# Substitutions in a minibinder against a Pseudomonas DUF4376 domain-containing protein

Target sequence: MAKVPCTEVLNFVSIARQAGSTGDEAIRFDGEFLYVDDVEQAPLEAALLAYDPLADERDRSASRIAARRYMAEVGGISVNSMRINTDDRSKLLINGAAVEAMLDPGYVLRWKAEDGFVDLTAQQVIAVARAVRAHVQACFDREAALLAELAAGTFTEDLLEEGWPNG

Starting binder, 86 residues: GKEELYKKILDFLEKEKAKVKAKSNKKFIEKMIKFLKELKEKGFKSVAELNMALFKLREEVSGIQALKIFLKFNKMIQKYFKEIKQ

Here is the predicted structure of the unmutated complex.
């Protein structure tokens, strides 16, 4: 258990994590003291002294950008009026089907859509796989662009909701 | 005095609000202005209560520009609170 006086308003969760805290209920701030139940005093004092709020905010923003990219990545797409799931499992199944479709032009995939099963020709399977790949790439391209804004000091919360592929 | 510090903080926030282009940054600065007005009108019982309220506002910071503005705001708010209590 560690207790440090603190007259500044800081990101105490980040500081406690830097000191080795892993518990969500371990961190308390009463306006004058920071208490961290699951760390030693010296590591907490060192983390507080070393705390860089600008570096911390850059890291937090990067994590939010990655989370938003993942939401867009797995949010699904439309291909020729057909809604395609892009969650991790669906992407794996589509990639496997695309490999078979490239090896066998007569391949037909029985695909479970929201409104029931549809049959996809090998050519259609390849087109879906290519659309999913393009969607994922566009998501990562947007993430890279936002990280560049962050590095330049021009990232804002407004940008977090903009520019993602719509599916 | 305390009235001069209040005006200085308000002028700083209005100037920063005019400079920022992002809607999110303008909105956050408006929250800081609201905080300042509430501090003047209602006050806080202690520096501990002030810091807890500032911590809640700190949690709404998003982005480097907003953080830099908040850090300056916090320093000025601490000086202003000392004048109110003294």
């Amino acid at each position: 258990m560690a207790k440090v006086p603190c007259t500044e308003v800081l990101n105490f969760v980040s500081i406690a994590r830097q000191a080795g805290s892993t518990g969500d209920e371990a961190i308390r701030f009463d306006g004058e003291f920071l208490y961290v139940d699951d760390v030693e005093q010296a590591p907490l004092e060192a983390a507080l002294l070393a705390y860089d709020p600008l570096a911390d905010e850059r890291d937090r923003s990067a994590s939010r950008i990655a989370a938003r990219r993942y939401m867009a990545e797995v949010g699904g797409i439309s291909v020729n009026s057909m809604r395609i799931n892009t969650d991790d499992r669906s992407k794996l199944l589509i990639n496997g089907a695309a490999v078979e479709a490239m090896l066998d032009p007569g391949y037909v995939l029985r695909w479970k859509a929201e409104d029931g099963f549809v049959d996809l020709t090998a050519q259609q399977v390849i087109a879906v796989a290519r659309a999913v790949r393009a969607h994922v790439q566009a998501c990562f391209d947007r993430e890279a662009a936002l990280l560049a804004e962050l590095a330049a000091g021009t990232f804002t919360e407004d940008l977090l909701e903009e520019g993602w592929p719509n599916g | 005095g305390k009235e001069e510090l209040y005006k200085k903080i308000l002028d700083f926030l209005e100037k920063e609000k005019a400079k920022v282009k992002a809607k999110s940054n303008k909105k956050f600065i408006e929250k800081m202005i609201k905080f300042l007005k509430e501090l003047k009108e209602k006050g806080f019982k202690s520096v501990a209560e002030l810091n807890m309220a500032l911590f809640k506002l700190r949690e709404e910071v998003s982005g480097i520009q907003a953080l830099k503005i908040f850090l300056k705001f916090n320093k000025m708010i601490q000086k202003y609170f000392k004048e109110i209590k003294q």

The site on this Pseudomonas DUF4376 protein has three parts. Helix 3 of the starting binder covers a largely hydrophobic patch formed by target Val9, Phe12 and Phe29 through Glu32. The following loop and helix 4 meet a helical stretch of the target that carries Pro53, Leu54, Glu57, Arg60 and Arg64. Binder residues 22 to 24, at the start of helix 2, lie against an acidic edge made of target Thr156, Glu157 and Asp158.

All structures and binding outcomes here come from computation, not from experiment. Each trial modifies the working design, meaning the best one so far, and is compared with it.

## Trial 1: K23N and R58K

Together, K23N and R58K are predicted to impair binding severely. Binder Asn23 keeps the backbone hydrogen bond to target Asp158. Binder Arg58, in helix 3, rests on target Val9 and hydrogen-bonds to target Tyr51, whereas lysine only grazes Asn11.

Nearby, binder Ser62 and Gly63 lose their hydrogen bonds to target Arg64 and Glu57, and Ser62 trades its packing against Glu157 for a backbone hydrogen bond. The losses cluster near position 58, but neither substitution is tested alone. Both are dropped.

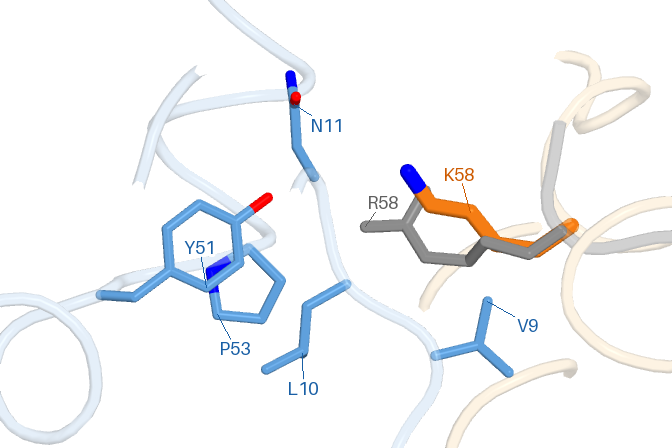
R58K, with the old side chain in gray, the new one in orange, and target Val9, Asn11 and Tyr51 in blue. Here and below, any dashes link polar atoms that lie close in one sampled model; the discussion ignores those that don't recur across predictions.

## Trial 2: L67M

L67M, in helix 4, is expected to enhance affinity. Leucine lies against target Pro53, Leu54 and Glu57, and methionine keeps the last two contacts. Meanwhile, binder Arg58 gains packing against target Leu10 and Asn11. The flexible, unbranched methionine may let the neighboring helix settle more closely onto the target. Met67 enters the working design.

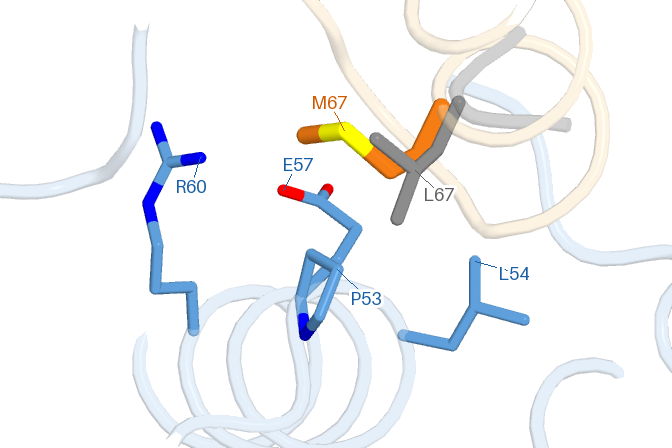
L67M beside target Pro53, Leu54, Glu57 and Arg60.

## Trial 3: Q78E

With Q78E in helix 4, the design ranks lower. The glutamine sits at the rim of the interface, in faint contact with target Thr7 and Val9, while the glutamate brushes Thr7 and Glu8. Repulsion from Glu8 is a plausible cause, though such light contacts are thin evidence. Gln78 stays.

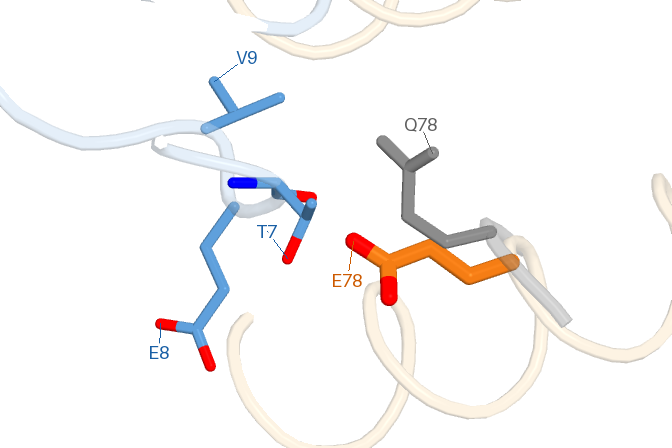
Q78E near target Thr7, Glu8 and Val9.

## Trial 4: K68F

K68F is expected to reduce affinity sharply. Binder Lys68, in helix 4, leans on target Leu54, probably through the hydrocarbon part of its side chain. Phenylalanine hardly reaches that leucine, and a new contact between binder Val47 and target Glu32 does not compensate. The rigid ring seems unable to follow the path of a flexible chain, and it is not kept.

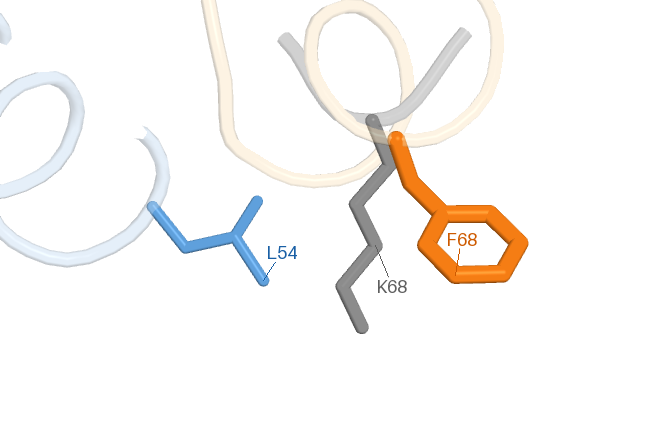
K68F next to target Leu54.

## Trial 5: K68G

K68G ranks far lower than the working design. Removing the side chain all but ends the contact with target Leu54. The preceding binder loop also loses hydrogen bonds, from Ser62 to target Arg64 and Glu157 and from Gly63 to target Glu57. As with phenylalanine, the lost packing may be responsible, and glycine could also loosen helix 4. Lys68 remains.

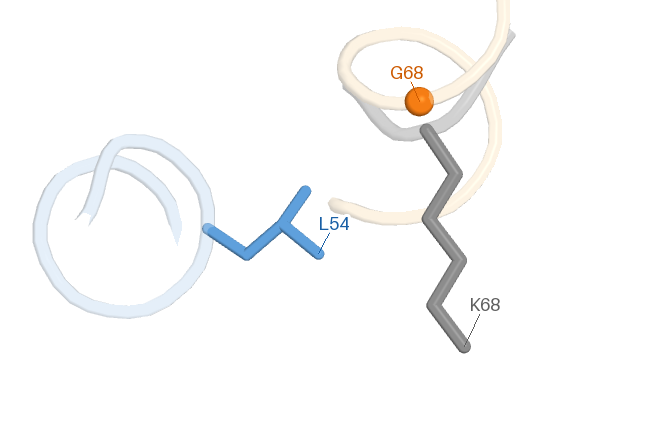
K68G next to target Leu54.

## Trial 6: L54F

In binder helix 3, L54F is predicted to impair binding greatly. The binder's leucine sits against target Val9, but phenylalanine finds no stable contact with the target. Binder Leu71 picks up a contact with the target's own Leu54, without making up the loss. The aromatic ring probably fits poorly beside Val9, and the leucine is retained.

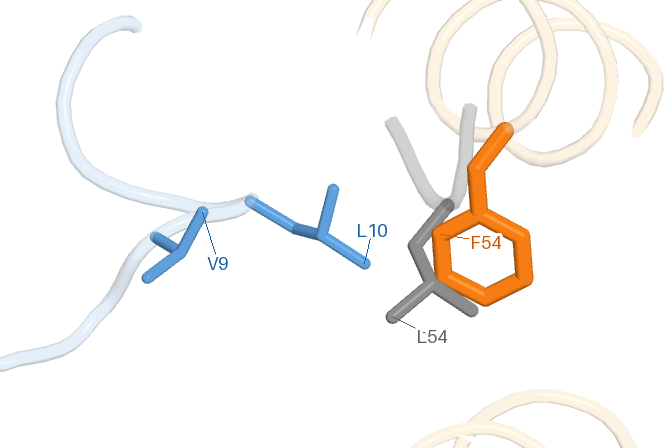
Binder L54F with target Val9 and Leu10.

## Trial 7: A22L

A22L, in the loop before helix 2, is expected to reduce affinity by a wide margin. Alanine tucks against target Thr156, whereas leucine lies on Glu157 and Asp158. Binder Lys23 and Ser24 lose all their hydrogen bonds to Asp158, although binder Leu71 gains contact with target Leu54. The added bulk appears to push the start of helix 2 away from its polar partner. Ala22 stays.

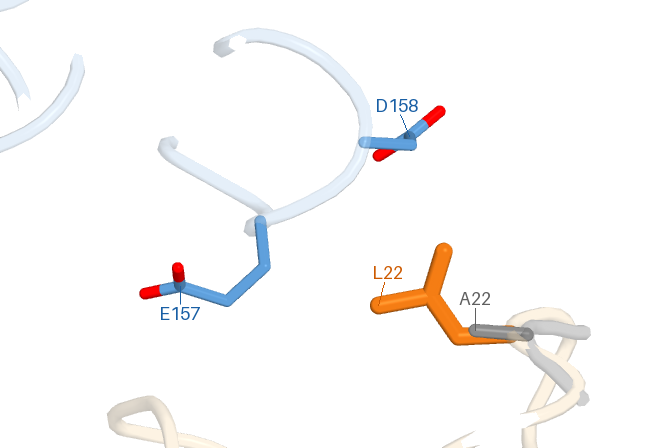
A22L near target Glu157 and Asp158, with the old binder laid onto the new pose.

## Trial 8: G63P

The G63P variant ranks far lower. Binder Gly63, in the loop between helices 3 and 4, forms a backbone hydrogen bond to target Glu57. The proline variant cannot be placed reliably on the target, so its contacts are unknown. Proline has no amide hydrogen and restricts backbone angles, and either property could disrupt this loop. Glycine is kept.

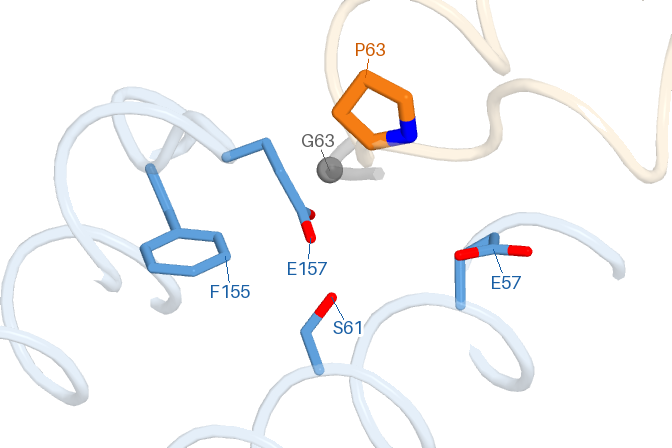
G63P among target Glu57, Ser61, Phe155 and Glu157.

## Trial 9: V47L and R58E

Pairing V47L with R58E, both in helix 3, is predicted to impair binding. Binder residue 47 only skims the target loop around Gly31 in either form. Binder Arg58 lies close to the like charge of target Arg60, and glutamate turns that into a salt bridge. However, it gives up the packing against target Val9, Leu10 and Asn11 and the hydrogen bond to Tyr51.

The salt bridge may be worth less than the contacts it replaces, although V47L could contribute too. Neither is carried forward.

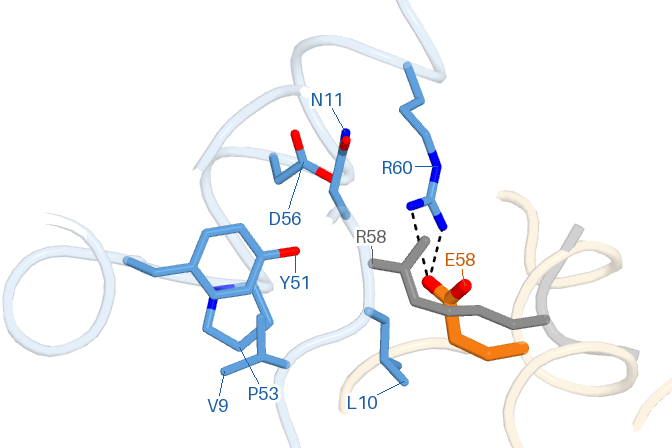
R58E with target Val9, Leu10, Asn11, Tyr51 and Arg60.

## Trial 10: S24T

S24T, in helix 2, is expected to reduce affinity. Threonine preserves serine's packing against target Glu157 and its side-chain hydrogen bond to Asp158, but the backbone hydrogen bond to Asp158 disappears. Binder Leu71 gains contact with target Leu54. The extra methyl group may shift the backbone out of hydrogen-bonding position. The working design keeps Ser24.

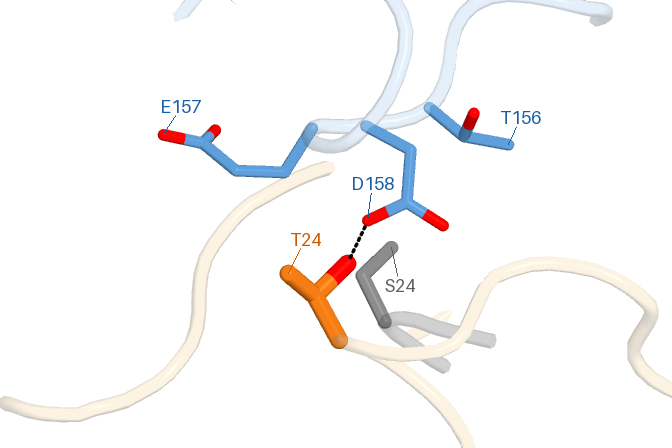
S24T beside target Thr156, Glu157 and Asp158.

## Trial 11: N51D and R58M

A design carrying N51D and R58M ranks far lower. In the working design, binder Asn51 rests against target Phe29, while binder Arg58 engages target Val9 through Asn11 and Tyr51. The variant's modelled position is too uncertain for its contacts to explain the result. Aspartate might be repelled by target Asp30 and Glu32, but the two helix 3 substitutions cannot be separated. Both are discarded.

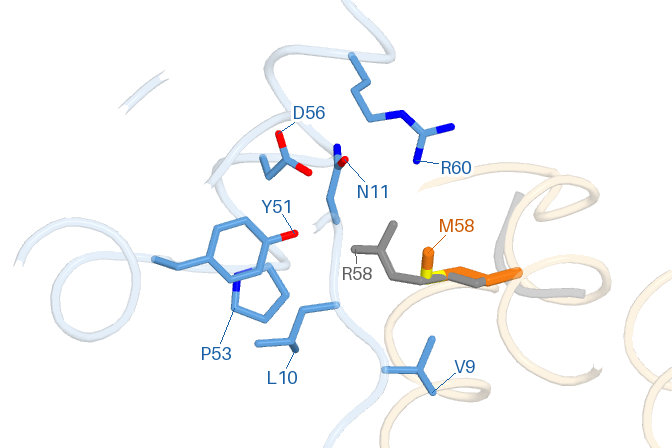
R58M near target Val9, Asn11, Tyr51 and Arg60, with the variant laid onto the earlier design's pose.

## Trial 12: V61I

V61I, in the loop after helix 3, is predicted to impair binding. Valine and isoleucine both make only glancing contact with target Glu57, Arg60 and Arg64, so the contacts do not explain the difference. Val61 remains.

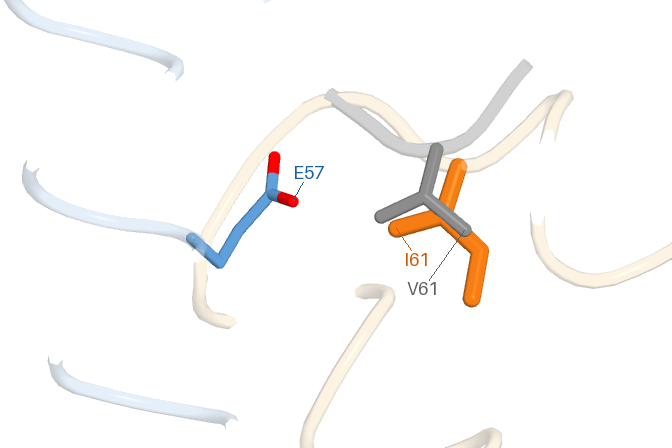
V61I near target Glu57.

## Trial 13: S62R

S62R, in the same loop, is predicted to improve binding. Serine hydrogen-bonds to target Arg64 and Glu157 and lies against the latter. Arginine gives up those bonds and packs against both residues, despite bringing its positive charge near target Arg60 and Arg64. Its larger contact surface, perhaps helped by the negative charge of Glu157, seems to outweigh the repulsion. Arg62 joins Met67 in the working design.

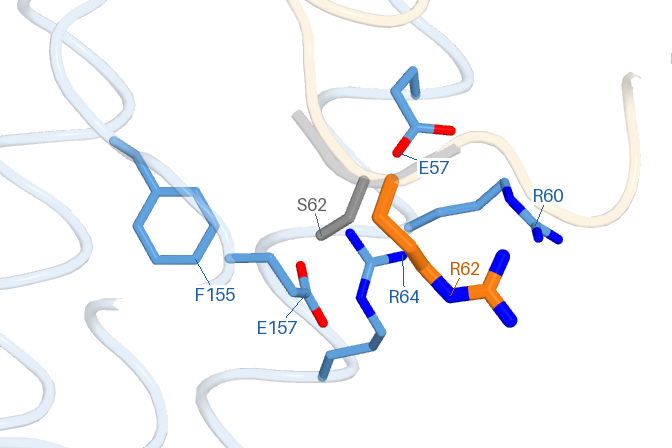
S62R among target Glu57, Arg60, Arg64 and Glu157.

## Trial 14: K68R

K68R leaves predicted binding essentially unchanged. Arginine rests on target Leu54 as lysine does. Taken with the phenylalanine and glycine results, this suggests that the position needs a long, flexible side chain. Positive charge may matter too, since both tolerated residues carry it. With no clear gain, Lys68 stays.

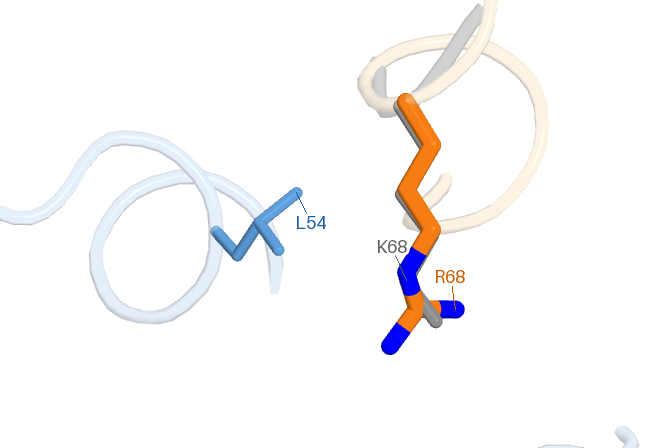
K68R next to target Leu54.

## Trial 15: F55L and R58H

Combining F55L and R58H in helix 3 is expected to enhance affinity. Binder Leu55 contacts target Val9 and Phe12, as phenylalanine does. Binder His58 lacks arginine's hydrogen bonds to target Tyr51 and the Val9 backbone, but it keeps the packing against Val9 and Leu10 and adds Asn11. Elsewhere, binder Ile64 loses its packing against target Leu54 and Glu57.

A compact, mostly neutral histidine may suit a spot near target Arg60, or leucine may fit the hydrophobic patch better. Neither can be credited alone, and both are carried forward.

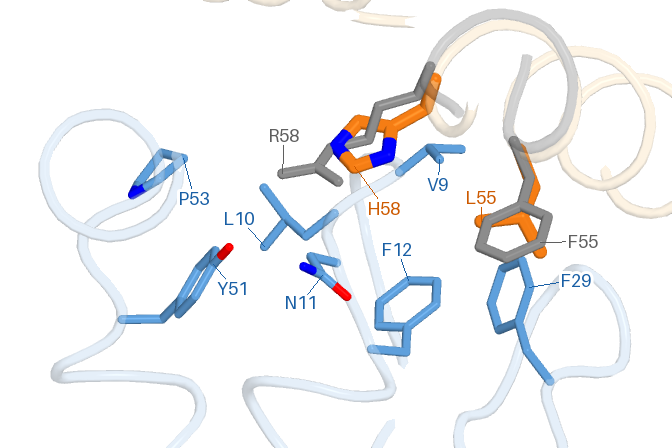
F55L and R58H with target Val9, Leu10, Asn11, Phe12 and Tyr51.

## The design with F55L, R58H, S62R and L67M

The best design overall carries these four substitutions. It ranks far higher than the starting binder, and its interface is predicted with confidence.

Final sequence: GKEELYKKILDFLEKEKAKVKAKSNKKFIEKMIKFLKELKEKGFKSVAELNMALLKLHEEVRGIQAMKIFLKFNKMIQKYFKEIKQ

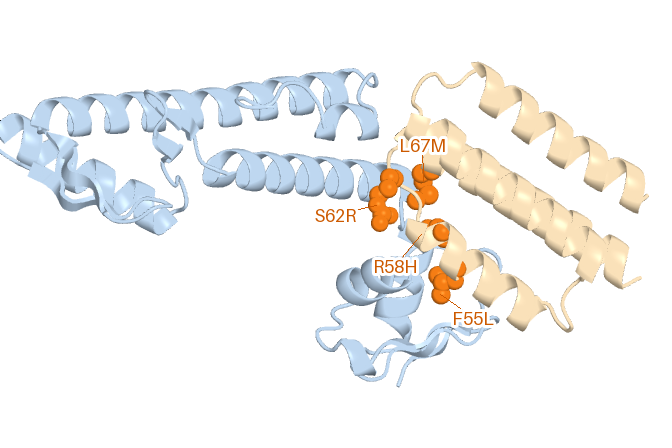
The final complex, with the target in pale blue, the binder in pale orange and the side chains that differ from the start as orange spheres.

## What this target wants from a binder

Along helix 3, the predictions favor medium-sized side chains gathered around target Val9: leucine at binder positions 54 and 55, and Asn51, which also hydrogen-bonds to the backbone of target Gly31. Position 58 appears to need a side chain that lies along the target's Val9 loop. Histidine, paired with Leu55, does so without a bond to Tyr51. Designs with lysine, glutamate or methionine there rank lower, though each carries a second substitution.

Against the target's helical stretch, the predictions favor arginine at binder position 62 for packing, glycine at 63 with its backbone bond to target Glu57, and methionine at 67. Position 68 does best with a long lysine or arginine that reaches target Leu54. At the acidic edge, the binder's small Ala22 and Ser24 are preferred, apparently because they preserve the hydrogen bonds to target Asp158.

The changes to avoid, by these predictions, are extra bulk at binder positions 22, 24 and 61, phenylalanine at 54 or 68, glycine at 68, proline at 63 and glutamate at 78. Charge pairing alone is a poor guide here: the design that gains a salt bridge to target Arg60 ranks lower, while the one that packs a new arginine near it ranks higher.